Engineer: The target is Snakin-2, from fabids, possibly a single domain of it: MQVNSNQAASYVPGNNIDCGGACHARCSLSSRPRLCKRACGSCCARCKCVPQGTSGNLDTCPCYATLTTRGGRRKCP

The starting binder is a nanobody, numbered sequentially along its chain: QVQLQESGGGLVQAGGSLRLSCAASGNIYSILLMGWYRQAPGKEREFVAGILDDGEPLYADSVKGRFTISRDNAKNTVYLQMNSLKPEDTAVYYCAVYVPKSPDDEDIYLYWGQGTQVTVSS

This is the structural model for those sequences.
Amino acid sequence: MQVNSNQAASYVPGNNIDCGGACHARCSLSSRPRLCKRACGSCCARCKCVPQGTSGNLDTCPCYATLTTRGGRRKCP
Amino acid sequence: QVQLQESGGGLVQAGGSLRLSCAASGNIYSILLMGWYRQAPGKEREFVAGILDDGEPLYADSVKGRFTISRDNAKNTVYLQMNSLKPEDTAVYYCAVYVPKSPDDEDIYLYWGQGTQVTVSS
């Protein structure tokens, strides 16, 4: 990702994150684990991070909080 | 193509307060989240606080109850009120904004300010 400002936007690196492992942990309490892991995986691919714990903790991955559905509901579990 | 202008840093005694401001300008469709990160010497840059375009705030645990974030969408400006400051809050504070690449693009860019020093003496 490249930017056009003097203070260039950095590509936010979640380099070497194991999205599969992180999403497995994130979704461990979900009543619909496969659906949860699919959504989490999509969000992790975009953000290169997954919030800690099974819910909340969006401050550990703020990009996750910016992703919403058309209805304004959070896209990412 | 996004410029961030930070202000409000400085030297303050423990228990004191500072208010940081950051104005975003340039060719901006929307700003999904405006916020602040900080970096102390020898440490990694860490998230401090942010506020989504719908007004929902996010805070790191270390600042909850002491720091308050707000934004003025008309001015594309974010404010961080820092109360009850501790020496541990000493760091360079960087304004950060999350901006979508285009109106229908899923990609999100993160832009950084130049940083403003906050020093809390004991």

Analyst: Structures and outcomes alike come from a prediction model, with nothing measured in a lab.

Engineer: The first step makes Leu32→Asn in the binder's CDR1 and Pro100→Arg in CDR3. Leu32 rests against target Thr66, while Pro100 has no lasting contact. Is binding predicted to drop?

Analyst: No, it's predicted to rise, and both changes carry forward. The binder shifts. Asn32 still touches Thr66 and now hydrogen-bonds to its backbone. Arg100 lies against target Arg70 and hydrogen-bonds to Thr68 and the backbone of Thr69 and Arg70. Binder Asp54 gains a salt bridge to target Arg74. Polar side chains probably suit this loop's exposed backbone, though the changes share the credit.

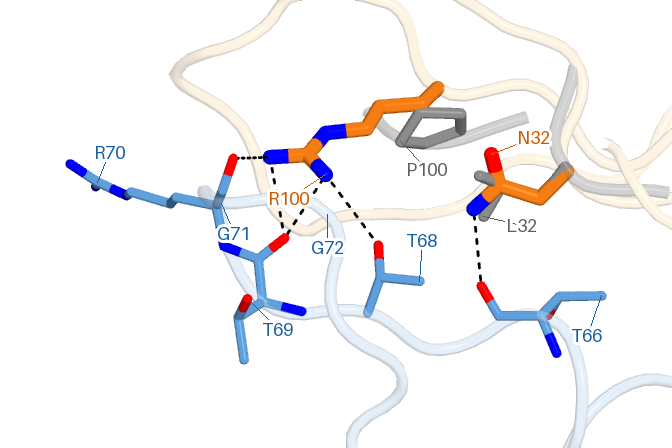
Leu32→Asn and Pro100→Arg near Thr66 and Thr68 to Gly72, with old side chains gray, new ones orange and target residues blue. Dashes in these pictures mark polar contacts in a single prediction; a bond that most other predictions lack is treated as absent in the text.

Engineer: With Asp54→Glu in CDR2, at that salt bridge to Arg74, would the modelled complex be more or less stable?

Analyst: Less stable, as modelled. Glu54 keeps the bridge, but binder Arg100 stops lying against target Arg70. Charge alone seems insufficient, and the shorter acid may fit better.

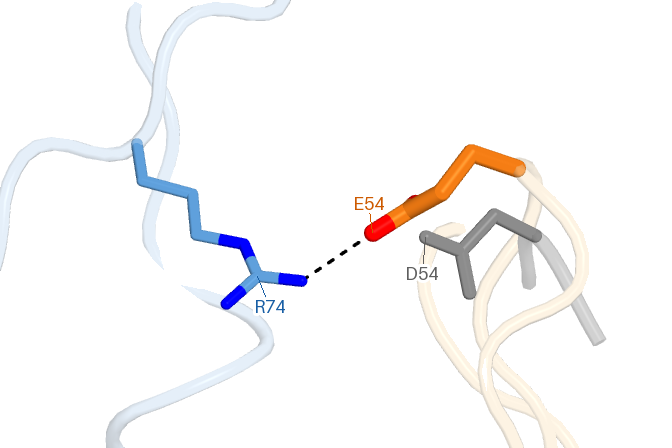
Asp54→Glu with target Arg74.

Engineer: Evaluate Leu33→Trp with Asp104→Leu. Leu33, in CDR1, touches target Pro62 and Thr66, and the backbone of Asp104, in CDR3, hydrogen-bonds to target Arg70.

Analyst: Predicted affinity falls sharply, and the model cannot place the binder reliably. Tryptophan may crowd the target's helix, but either change could be responsible.

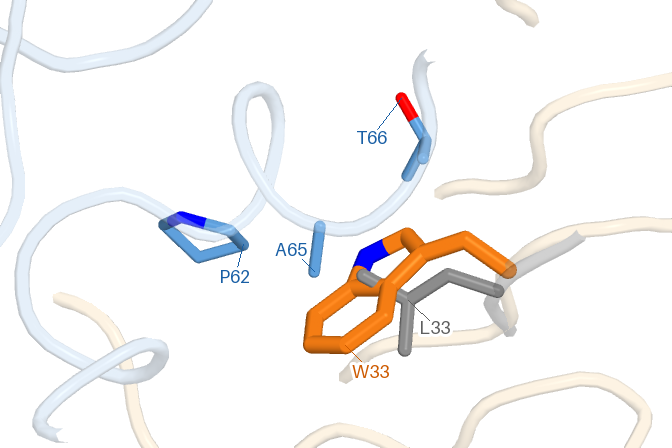
Leu33→Trp on the earlier pose, near target Pro62, Ala65 and Thr66.

Engineer: Leu52 in CDR2 meets target Ala65, and Tyr98 in CDR3 meets target Cys63 and Thr66. Would a variant with Leu52→Phe and Tyr98→Arg lose grip?

Analyst: Yes, its predicted grip loosens greatly, with no dependable placement. Extra bulk and a new charge against an uncharged patch are both plausible causes.

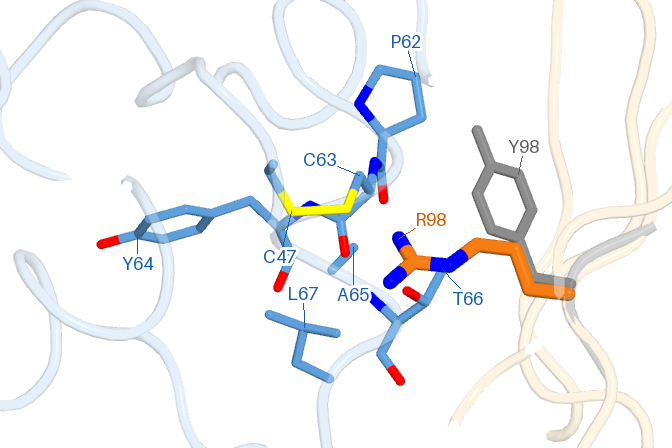
Tyr98→Arg on the earlier pose, near target Pro62, Cys63 and Thr66.

Engineer: Is Leu52→Thr with Leu110→Tyr bad news? Leu52 contacts target Ala65, and Leu110, in CDR3, only grazes target Gln7.

Analyst: Yes, very bad for predicted binding, and the docking becomes uncertain. Threonine may fall short of Ala65, or tyrosine may be too large.

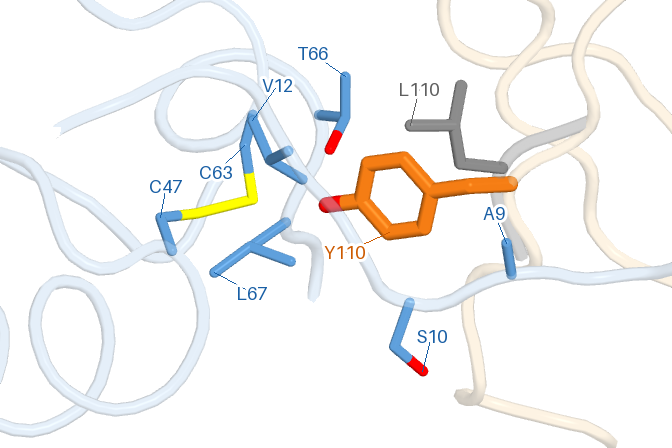
Leu110→Tyr on the earlier pose, near target Ala9, Ser10 and Val12.

Engineer: Assume Leu33→Val alone, at the contact with target Pro62 and Thr66. Is binding predicted to drop?

Analyst: Yes, it's predicted to drop steeply, leaving no trustworthy arrangement. Valine is also hydrophobic but is shorter and branches next to the backbone, so leucine's reach and shape probably matter.

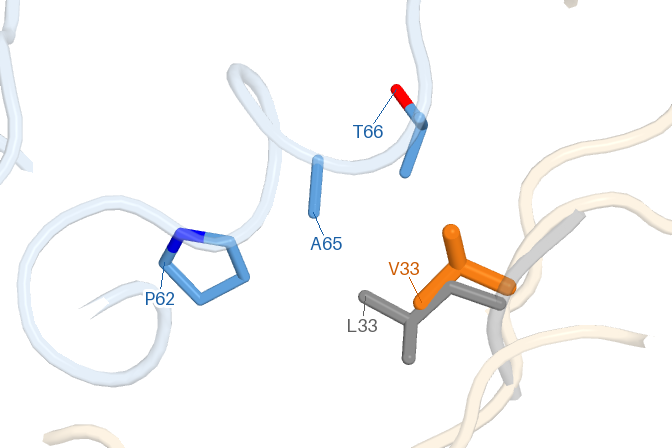
Leu33→Val on the earlier pose, near target Pro62, Ala65 and Thr66.

Engineer: Asn32 hydrogen-bonds to the backbone of target Thr66, and Glu56 in CDR2 forms a salt bridge with target Arg74. Would Asn32→Leu with Glu56→Arg make the complex more or less stable?

Analyst: Less stable, the model predicts. Leu32 touches Thr66 without the hydrogen bond, and Arg56 finds no steady partner. The binder shifts, Asp54 loses Arg74 too, and Arg100 loosens its hold on the target loop. The missing bond and repulsion from Arg74 could both contribute.

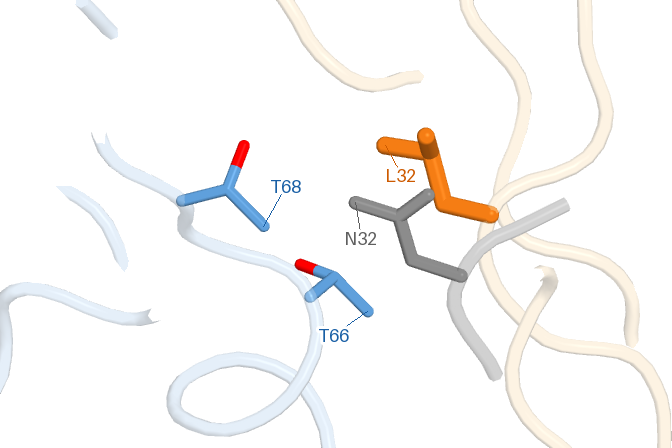
Asn32→Leu near target Thr66 and Thr68.

Engineer: Evaluate Tyr98→Leu, where the binder's ring lies against target Cys63 and Thr66.

Analyst: Computed affinity decreases greatly, and the binding position is unresolved. The broad ring probably covers this helix in a way leucine cannot.

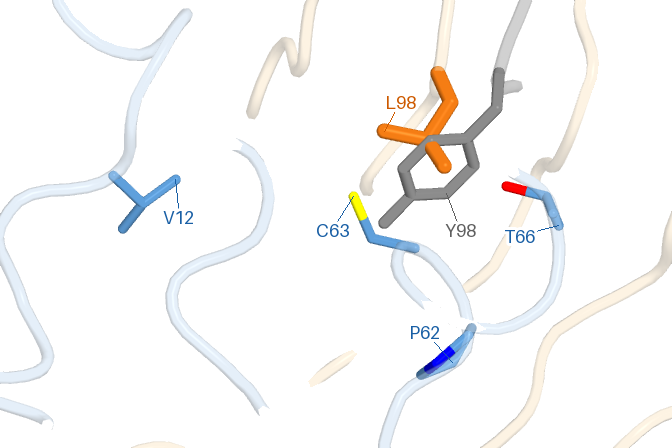
Tyr98→Leu near target Val12, Pro62, Cys63 and Thr66.

Engineer: Tyr59 in CDR2 just brushes target Asp59, and Tyr109 in CDR3 makes no steady contact. Would Tyr59→Asn with Tyr109→Trp lose grip?

Analyst: No, its predicted grip tightens, and both changes join the best design so far. Neither residue gains a contact, but binder Leu110 now forms a backbone hydrogen bond with target Asn6, while binder Ile108 leaves target Leu67. The benefit may be indirect, with CDR3 aligning along the target's N-terminal segment.

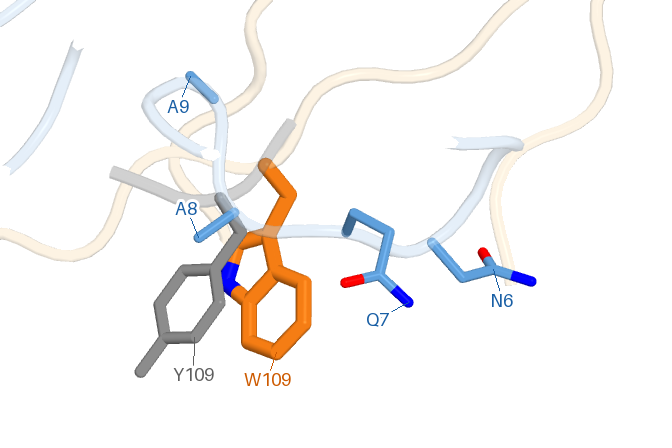
Tyr109→Trp near target Asn6, Gln7, Ala8 and Ala9.

Engineer: Is Arg100→Leu bad news? The binder's arginine lies against target Arg70 and hydrogen-bonds to the backbone there and at Thr69.

Analyst: Yes, predicted binding suffers badly, and no convincing complex emerges. Leucine's side chain cannot donate hydrogen bonds, which probably leaves the target loop unanchored.

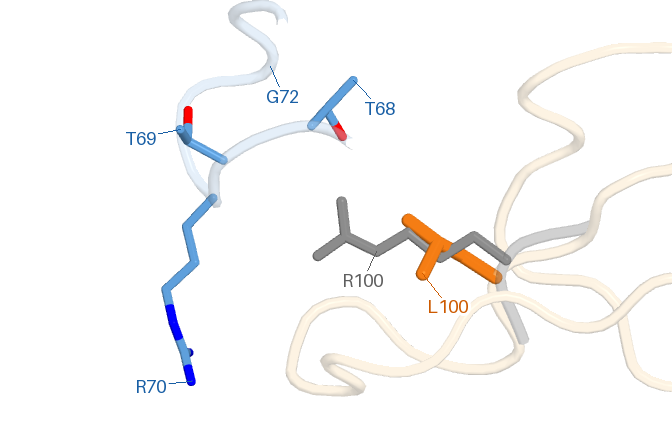
Arg100→Leu near target Thr68, Thr69, Arg70 and Gly72.

Engineer: Assume Asp105→Ser and Trp109→Pro in CDR3. Asp105 skims target Arg70, and Trp109 has no regular partner. Is binding predicted to drop?

Analyst: Yes, it's predicted to drop. Neither new residue holds a contact, the binder shifts, and its Arg100 loses target Arg70. Proline may distort the backbone beside binder Leu110, or the lost negative charge may matter.

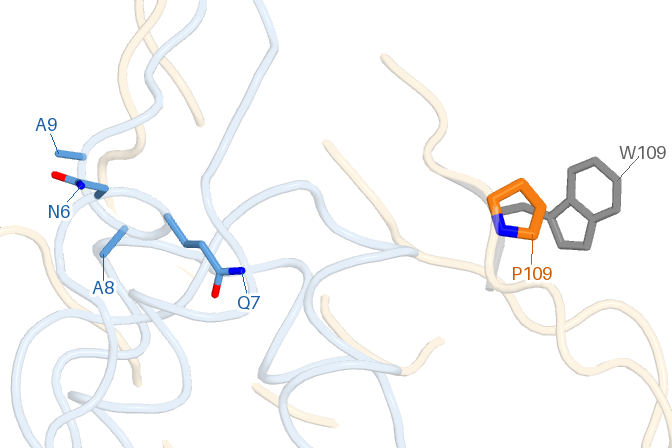
Trp109→Pro near target Asn6, Gln7, Ala8 and Ala9.

Engineer: Leu52 touches target Ala65, and Tyr111 in CDR3 touches target Asn6. Would Leu52→Ile with Tyr111→Ser give a more or less stable complex?

Analyst: Far less stable in the prediction, with no clear docking. Isoleucine branches differently and serine gives up a whole ring, so either could spoil the fit.

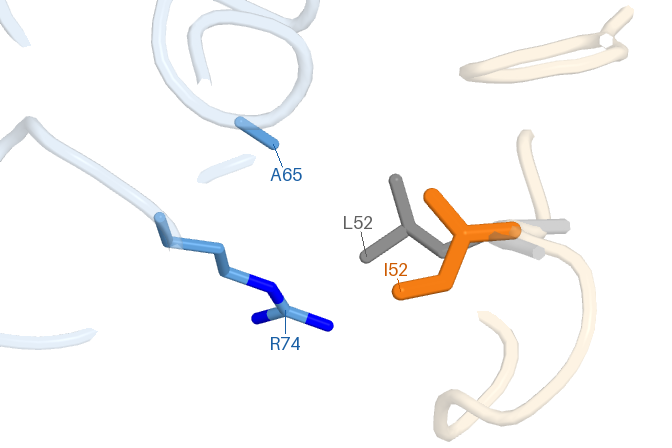
Leu52→Ile on the earlier pose, near target Ala65 and Arg74.

Engineer: Evaluate Ser30→Thr, at a CDR1 position with no steady target contact.

Analyst: Predicted affinity increases, and the change carries forward. Thr30 makes no steady contact either, so the contacts don't explain the gain.

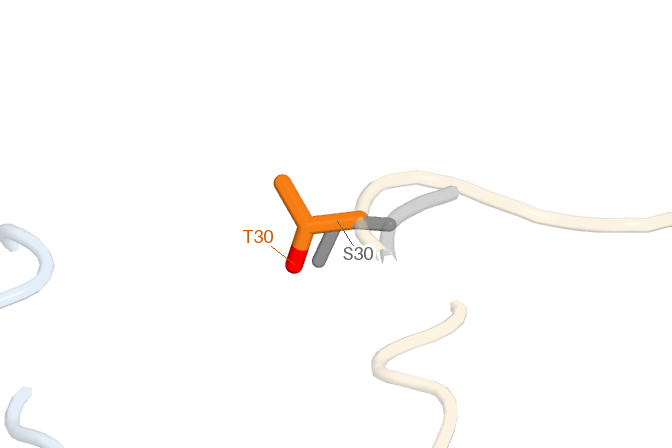
Ser30→Thr, with no target residue close enough to draw.

Engineer: Would Asp54→Ile, replacing the binder acid paired with target Arg74, lose grip?

Analyst: Yes, its modelled grip loosens a great deal. Ile54 only grazes Arg74. Given the smaller loss with glutamate, charge seems to matter most here, and length next.

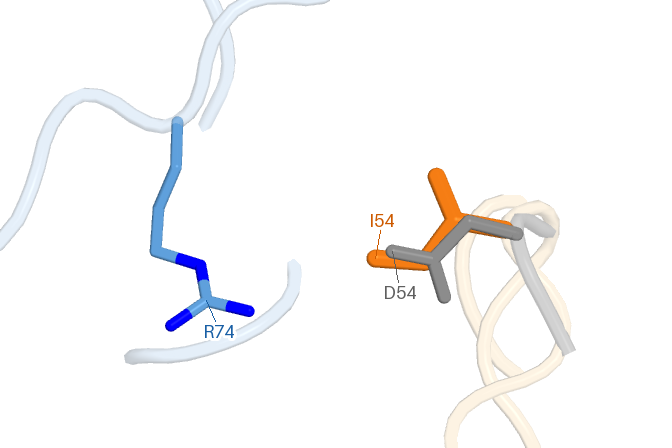
Asp54→Ile with target Arg74.

Engineer: Is Leu33→Lys with Arg100→Leu bad news? Leu33 sits against target Pro62 and Thr66, and Arg100 holds target Arg70 and its backbone.

Analyst: Yes, very bad for expected binding, and the model settles on no reliable complex. Arg100→Leu was already damaging alone, so this says little about lysine.

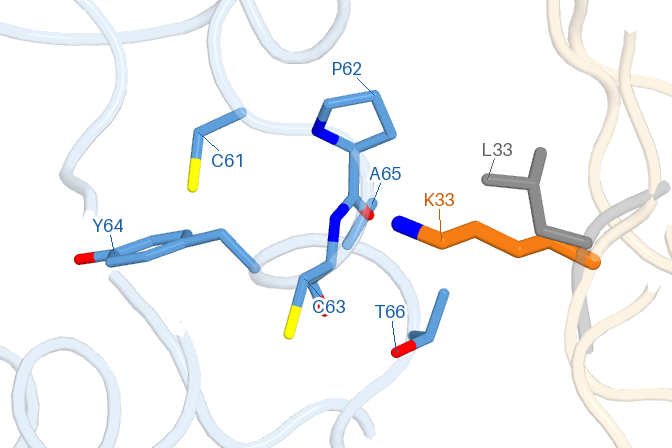
Leu33→Lys on the earlier pose, near target Pro62, Ala65 and Thr66.

Engineer: Assume Leu58→Trp in CDR2 and Ile108→Val in CDR3. Binder Leu58 meets the target's own Leu58, and Ile108 pairs its backbone with target Asn4. Is binding predicted to drop?

Analyst: Yes, it's predicted to drop heavily, with the placement in doubt. Valine could keep a backbone bond, so tryptophan's bulk is the likelier cause, though neither is isolated.

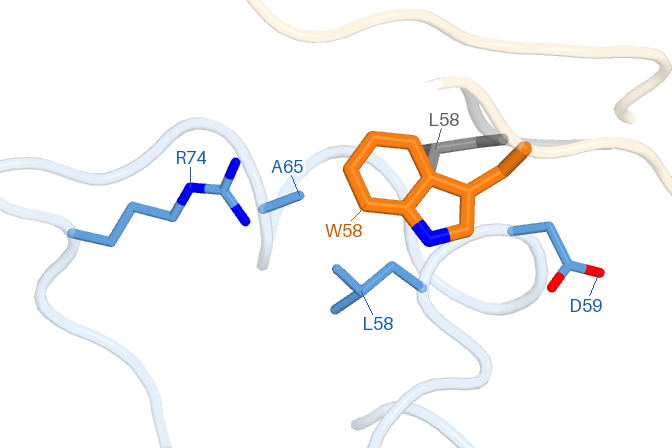
Leu58→Trp on the earlier pose, near target Leu58, Asp59 and Ala65.

Engineer: Would Arg100→Leu with Lys101→Leu make the complex more or less stable? In CDR3, Arg100 holds target Arg70, while Lys101 has no lasting contact.

Analyst: Much less stable, as computed. Neither leucine engages the target, and binder Glu106 loses target Thr69 and Arg70. Arg100 may help position its neighbours, although the loss of Lys101 could contribute.

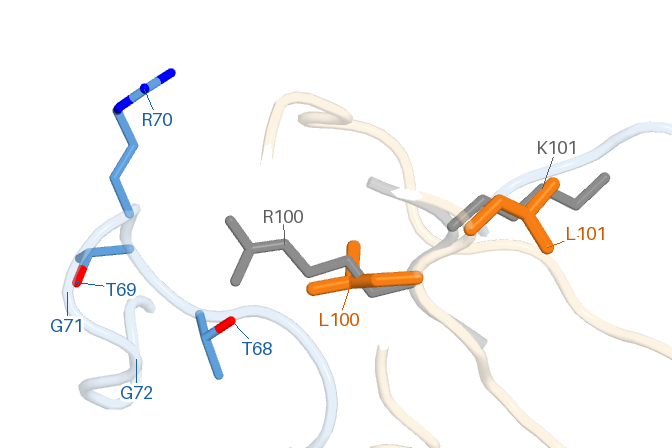
Arg100→Leu and Lys101→Leu near target Thr68 to Gly72.

Engineer: Evaluate Leu52→Phe with Leu110→Tyr. Leu52 touches target Ala65, and Leu110 now lies against target Ser5, its backbone bonded to Asn4 and Asn6.

Analyst: Predicted affinity decreases sharply, and the binder's position is unclear. Either ring could be too bulky, with tyrosine perhaps disturbing the backbone pairing.

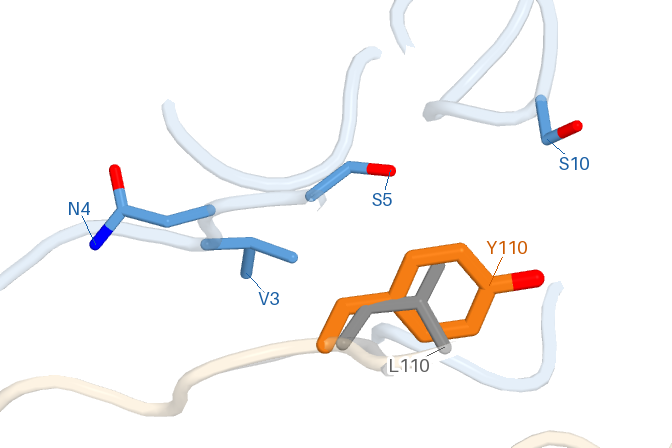
Leu110→Tyr on the earlier pose, near target Val3, Asn4, Ser5 and Ser10.

Engineer: Would Leu58→Gln with Arg100→Glu lose grip? Binder Leu58 contacts target Leu58, and Arg100 hydrogen-bonds to the backbone of target Arg70.

Analyst: Yes, its predicted grip loosens greatly, with no credible docking. Glutamate might seem to suit Arg70, but like leucine it cannot donate a side-chain hydrogen bond to the backbone. Glutamine may also weaken the hydrophobic contact.

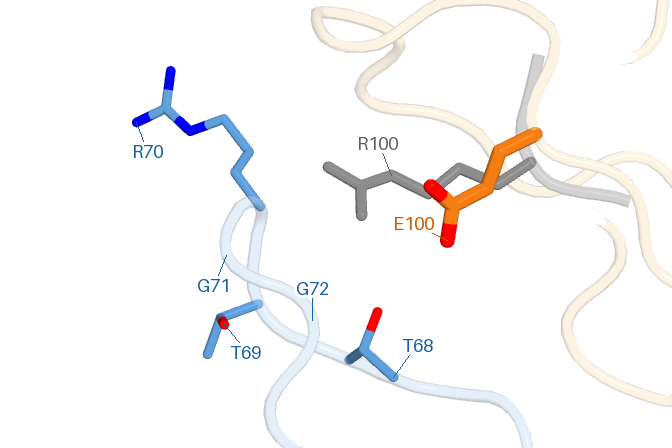
Arg100→Glu on the earlier pose, near target Thr68 to Gly72.

Engineer: Which design comes out best overall?

Analyst: The one with Ser30→Thr, Leu32→Asn, Tyr59→Asn, Pro100→Arg and Tyr109→Trp. Its predicted binding is far better than the start's, though the modelled interface is only moderately certain.

Its sequence is: QVQLQESGGGLVQAGGSLRLSCAASGNIYTINLMGWYRQAPGKEREFVAGILDDGEPLNADSVKGRFTISRDNAKNTVYLQMNSLKPEDTAVYYCAVYVRKSPDDEDIWLYWGQGTQVTVSS

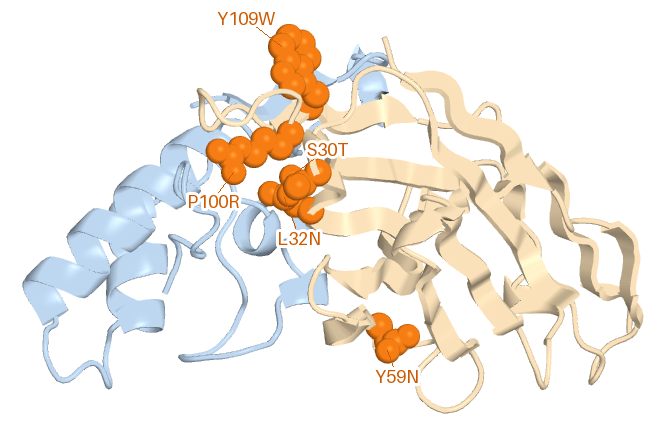
The whole final complex, with the target pale blue, the binder pale orange and side chains that differ from the start as orange spheres.

Engineer: What does this target want from a binder?

Analyst: The predictions favor a closely fitted hydrophobic surface against target residues Leu58 to Thr66, supplied by binder Leu33, Phe47, Leu52, Leu58 and Tyr98. Single changes support leucine at 33 and the ring at 98. The evidence for 52 and 58 comes only from paired changes, and Phe47 is never varied.

Around Thr66 and the loop that follows, they favor polar partners: Asn32 and especially Arg100 as hydrogen-bond donors to the target backbone, Asp54 and Glu56 as acids facing target Arg74, and Glu106 facing target Lys75. Binder Ile108 and Leu110 pair their backbones with the target's N-terminal strand, with Trp109 resting on target Asn4.

They argue against shrinking Leu33 or Tyr98, lengthening or neutralizing Asp54, and replacing Arg100 with a hydrophobic or acidic residue. More tentatively, they disfavor extra bulk at 33, 52, 58 or 110, a positive charge at 56 and proline at 109.